The target is a cytosolic protein from Borrelia, possibly one domain of it.

Target sequence: MKFIEEFLHTLKKDLNHYLFVNKFATTQIYYKSEIPTCTTLELPVVVFALKGLGEVVLRCQSYSFAISLDFLVYTECTEHKPTIGLEIATLIVNFLVVNYSLQSFSIDDSQILEDDDKDTQMVTIIRSTLGIRINSGDLGLLCPKKEKVNG

Starting binder: NLPPGAEPLPAGKIVFFNFDEPLEKVIKEFIKLAKKYGLEVDEKELEGVSEKEFLKIAYRAVKEYRRR

Every structure and binding effect here is a model's prediction, and none has been measured.

## Round 1: Val15Arg, Phe30Ile, Lys63Ala

We begin with three binder mutations. Val15 grazes target residues Cys38 to Thr40, Phe30 rests on the target's Cys38, and Lys63 forms a salt bridge with its Asp115. Against the starting design, our current lead, the trio is predicted to be far worse. No reliable binding arrangement emerges, so we cannot assign blame.

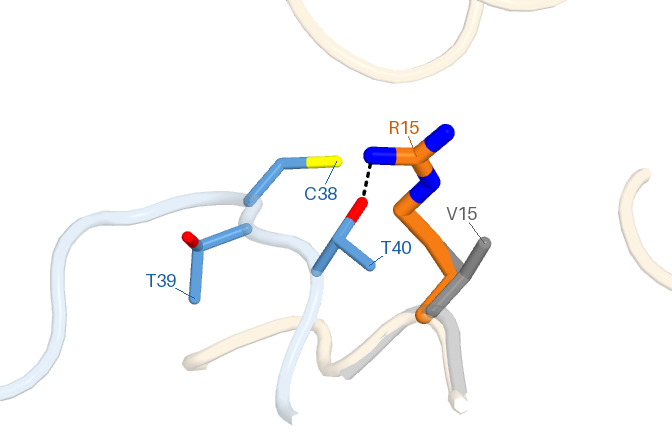
Val15Arg beside target Cys38, Thr39 and Thr40, with the old side chain gray, the new orange and the target's residues blue. Only one of the repeated predictions is pictured each time, with dashes for its possible hydrogen bonds; the text follows the consensus of the predictions, so the two can differ.

## Round 2: Asp20Pro

Asp20, in a binder loop, pairs with target Lys32. With proline, predicted binding holds steady, and the current lead stays. The salt bridge disappears and the binder shifts, suggesting this charge pair is dispensable.

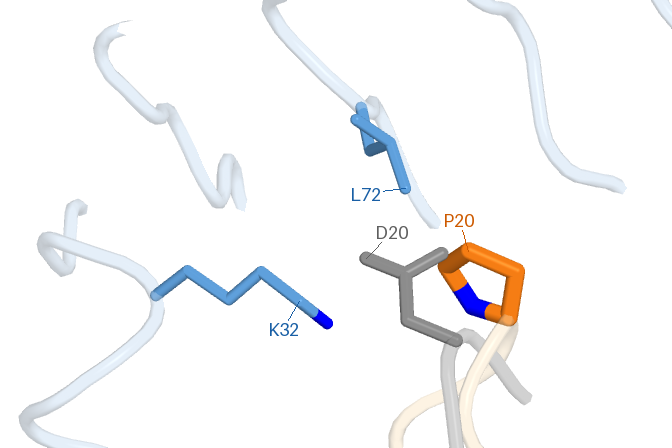
Asp20Pro near target Lys32 and Leu72, with the old binder overlaid on the new pose.

## Round 3: Ile14Arg

On the binder's strand, Ile14 nestles against target Leu41, Leu43 and Tyr74. Arginine brings no real predicted change from the current lead, so we keep isoleucine. A new salt bridge to target Glu76 may offset the lost hydrophobic packing.

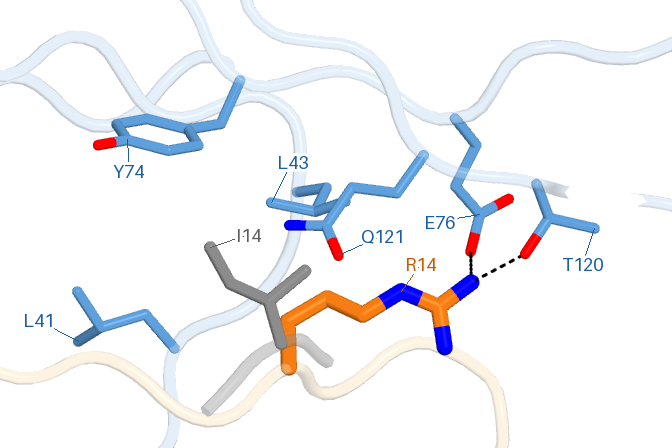
Ile14Arg among target Leu41, Leu43, Tyr74 and Glu76.

## Round 4: Gly12Arg

Just before that strand, Gly12 makes a backbone hydrogen bond with target Leu43. Against the current lead, arginine is predicted to be better, and we carry it forward. That bond persists, while binder Lys13 gains a salt bridge to target Glu42. Arginine adds no steady contact itself; perhaps it restrains the loop or suits the acidic surroundings.

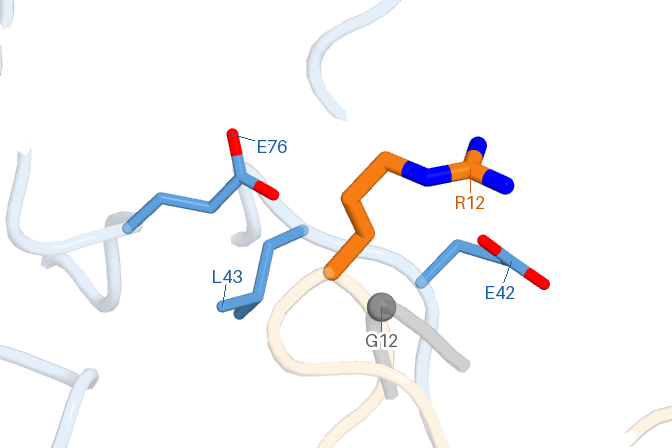
Gly12Arg near target Glu42, Leu43 and Glu76.

## Round 5: Lys13Ile, Ile14Tyr

Now two strand neighbours change: Lys13, paired with target Glu42, and Ile14, against the target's hydrophobic patch. Predicted binding deteriorates versus the current lead. Tyrosine hydrogen-bonds to target Glu76, but the salt bridge and the backbone bond to target Leu43 disappear. Either mutation might unsettle this end of the strand.

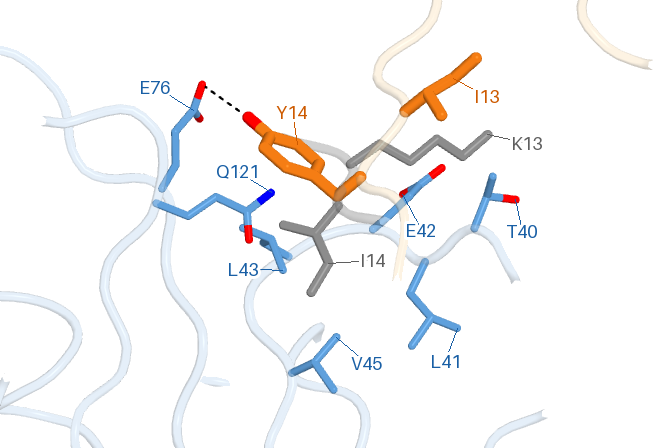
Lys13Ile and Ile14Tyr near target Thr40, Glu42, Leu43 and Glu76.

## Round 6: Pro3Asn, Lys13Ser, Glu64Lys

The binder's Lys13 touches target Thr40 and Glu42, while its loop residue Pro3 and second-helix Glu64 have no steady partners. We get a large predicted improvement, and this becomes the current lead. Ser13 makes a backbone hydrogen bond to target Gln121, and the other two still lack contacts. A small residue may seat the strand better, but we cannot separate the three effects.

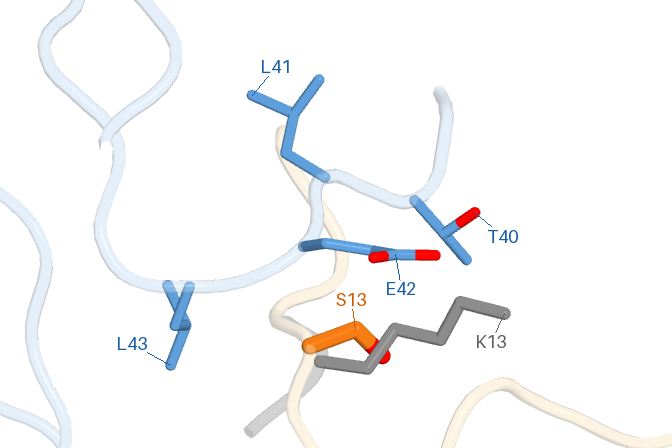
Lys13Ser beside target Thr40 to Leu43.

## Round 7: Lys25Arg, Tyr59Arg, Arg67Glu

Turn to the binder's helices. Lys25 brushes target Thr37, Tyr59 lies on target Ile112 and Leu113, and Arg67 pairs with target Asp117. The variant is computed to be equivalent to the current lead, which stays. Arg59 loses most of that packing and Glu67 faces a like charge, so the original contacts seem to contribute little.

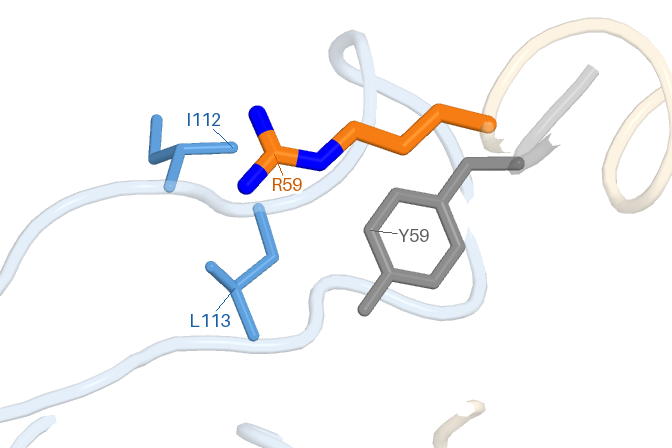
Tyr59Arg near target Ile112 and Leu113.

## Round 8: Glu29Met, Tyr59Gln

Glu29, on the binder's first helix, touches target Thr37, and Tyr59 again starts against target Ile112 and Leu113. Modelled binding holds steady, and neither mutation is kept. Methionine preserves its contact, while glutamine reaches only target Leu113. Again, the aromatic ring looks optional.

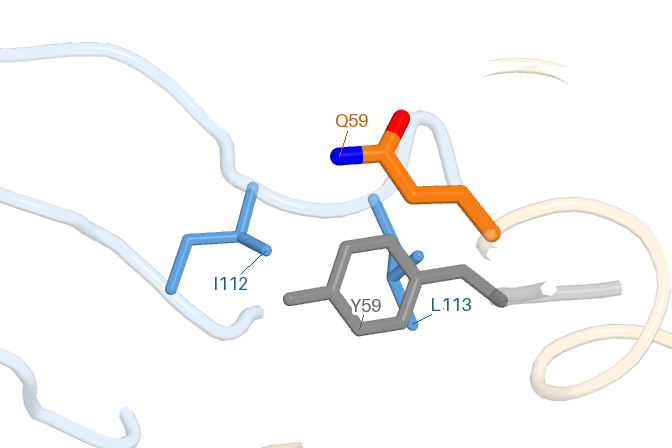
Tyr59Gln near target Ile112 and Leu113.

## Round 9: Ser13Tyr, Ile14Ser, Lys56Tyr

Back on the strand, Ser13 bonds to target Gln121, and Ile14 contacts target Leu43, Tyr74 and Gln121. The second helix's Lys56 skims target Glu114. The prediction is a regression from the current lead. Tyr13 spreads along the target's strand, Ser14 no longer reaches target Tyr74, and Tyr56 finds no partner. Lost packing at position 14 may contribute, without the salt bridge arginine offered there.

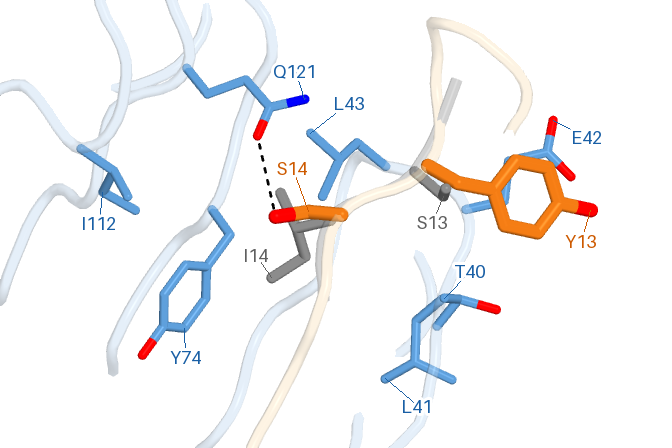
Ser13Tyr and Ile14Ser near target Thr40 to Leu43, Tyr74 and Gln121.

## Round 10: Ser13Tyr, Phe16Trp

Ser13, bonded to target Gln121, now changes alongside its strand-mate Phe16, which sits among target Lys32, Ile35, Leu41, Val47 and Tyr74. Against the current lead, the pair is predicted to be worse. Both keep their contacts, and tryptophan adds packing against target Thr39. The contacts offer no clear explanation, though extra bulk at either position might strain the fit.

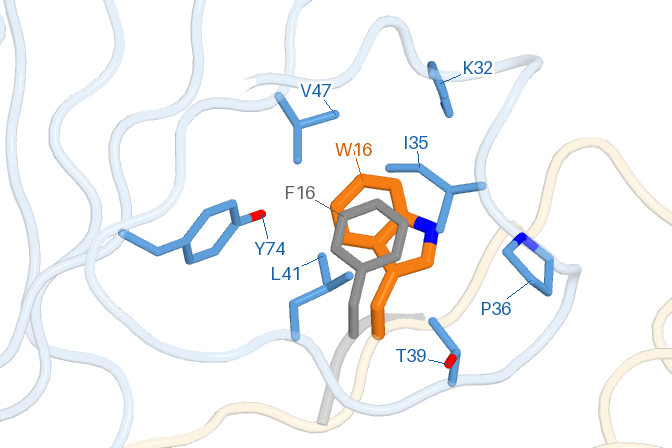
Phe16Trp among target Ile35, Thr39, Leu41, Val47 and Tyr74.

## Round 11: Leu33Phe, Lys56Val, Arg67Lys

In the binder's helices, Leu33 covers target Cys38 and Thr39, Lys56 grazes target Glu114, and Arg67 pairs with target Asp117. Predicted binding holds steady, so the current lead remains. Phenylalanine also reaches target Thr40, while the other two lose contact. Position 33 apparently has room for a ring.

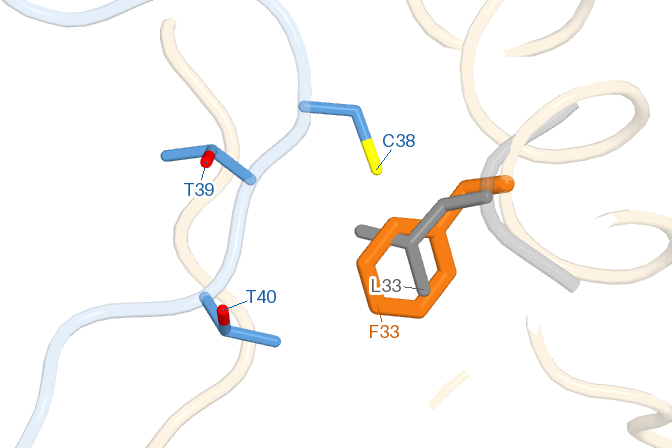
Leu33Phe beside target Cys38, Thr39 and Thr40.

## Round 12: Asn18Glu, Phe30Tyr, Arg67Ala

Asn18, just past the binder's strand, touches target Lys32 and Thr37. Phe30 meets target Cys38, and Arg67 meets target Asp117. Here we see a large predicted regression from the current lead. Glu18 gains a salt bridge to target Lys32, Tyr30 keeps its contact, and Ala67 has none. Losing Arg67 was tolerated before, so suspicion falls on the other two, perhaps through burial of a charge or hydroxyl.

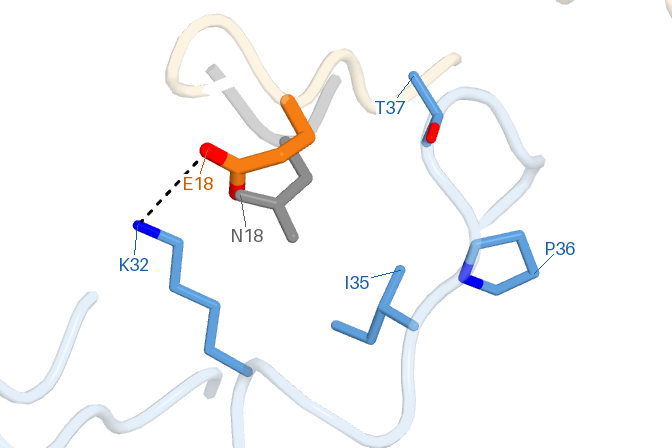
Asn18Glu near target Lys32, Ile35, Pro36 and Thr37.

## Round 13: Ala11Pro, Glu21Asp

Both positions lie in binder loops: Ala11 brushes target Glu76, and Glu21 leans on target Thr37. Against the current lead, the pair is predicted to be better, and both carry forward. Asp21 hydrogen-bonds to target Thr37, and binder Asn18 gains bonds to the target backbone at Lys32 and Ile35. The shorter acid may organize this loop, or proline, which has no steady contact, may stiffen its own.

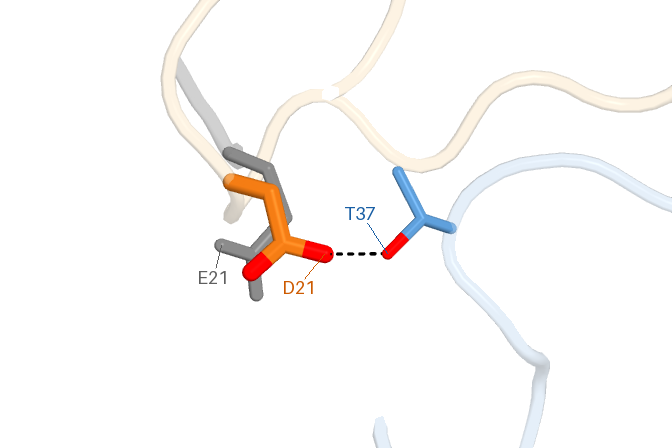
Glu21Asp beside target Thr37.

## Round 14: Val26His

Val26, on the binder's first helix, also rests against target Thr37. With histidine, predicted binding deteriorates sharply versus the current lead. The contact survives, so it doesn't explain the drop. A larger, more polar ring may fit poorly here.

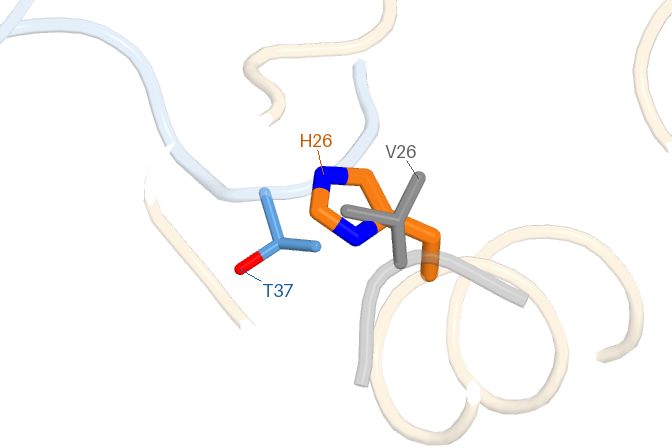
Val26His beside target Thr37.

## Round 15: Arg12Leu

The binder's Arg12 holds target Leu43 through its backbone. Leucine is a predicted regression from the current lead. That bond remains, though binder Arg67 loses a salt bridge to target Asp116. Since arginine beats both glycine and leucine, its charge or polarity probably matters near this acidic surface.

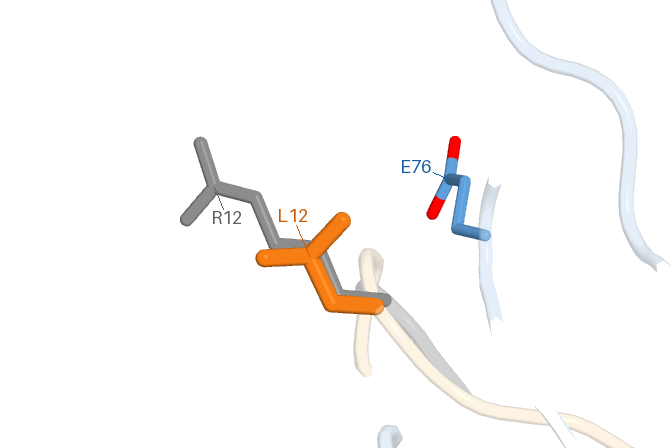
Arg12Leu near target Glu76.

## Round 16: Gly5Ser, Val26Thr

Gly5 sits in a binder loop without steady target contact, while Val26 touches target Thr37. Against the current lead, the pair is predicted to be far worse. Contacts at both positions are unchanged. Serine could contribute, but threonine is about valine's size, so taken with histidine it suggests position 26 dislikes polarity.

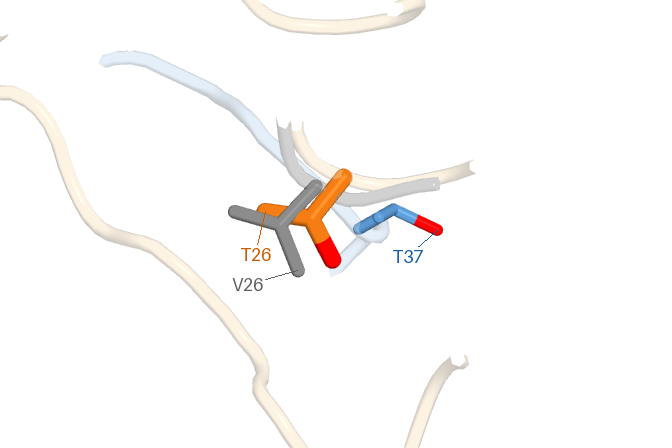
Val26Thr beside target Thr37.

## What this target wants

The best design comes from round 13 and is predicted to bind far better than the start. It carries Pro3Asn, Ala11Pro, Gly12Arg, Lys13Ser, Glu21Asp and Glu64Lys.

Final binder: NLNPGAEPLPPRSIVFFNFDDPLEKVIKEFIKLAKKYGLEVDEKELEGVSEKEFLKIAYRAVKKYRRR

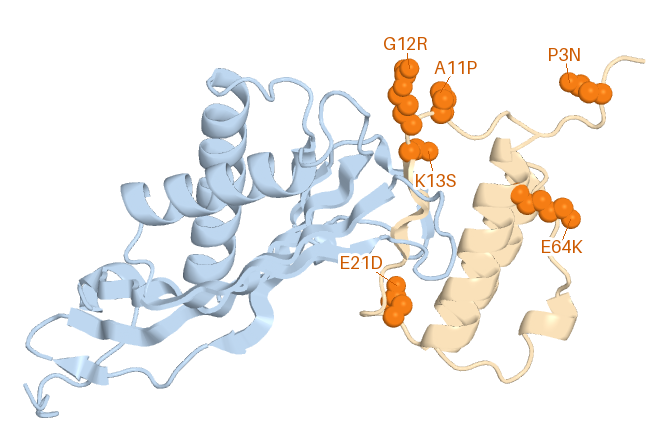
The final complex, with the target pale blue, the binder pale orange and mutated side chains as orange spheres.

The predictions favor a binder strand and its flanking loops pairing with the target backbone from Thr37 to Leu43, through binder positions 12, 14, 16 and 18. Along that stretch they favor arginine at 12 and isoleucine at 14, where arginine is also tolerated. On evidence from combined mutations only, they lean toward serine at 13, phenylalanine at 16 and asparagine at 18. Around target Thr37 and Cys38, they favor nonpolar valine at binder position 26, and probably aspartate at 21 and phenylalanine at 30.

Binder positions 20, 29, 33, 59 and 67 look forgiving. The predictions discourage polar residues at 26, leucine at 12 and, more tentatively, bulky residues at 13 or any replacement for the binder's Phe30.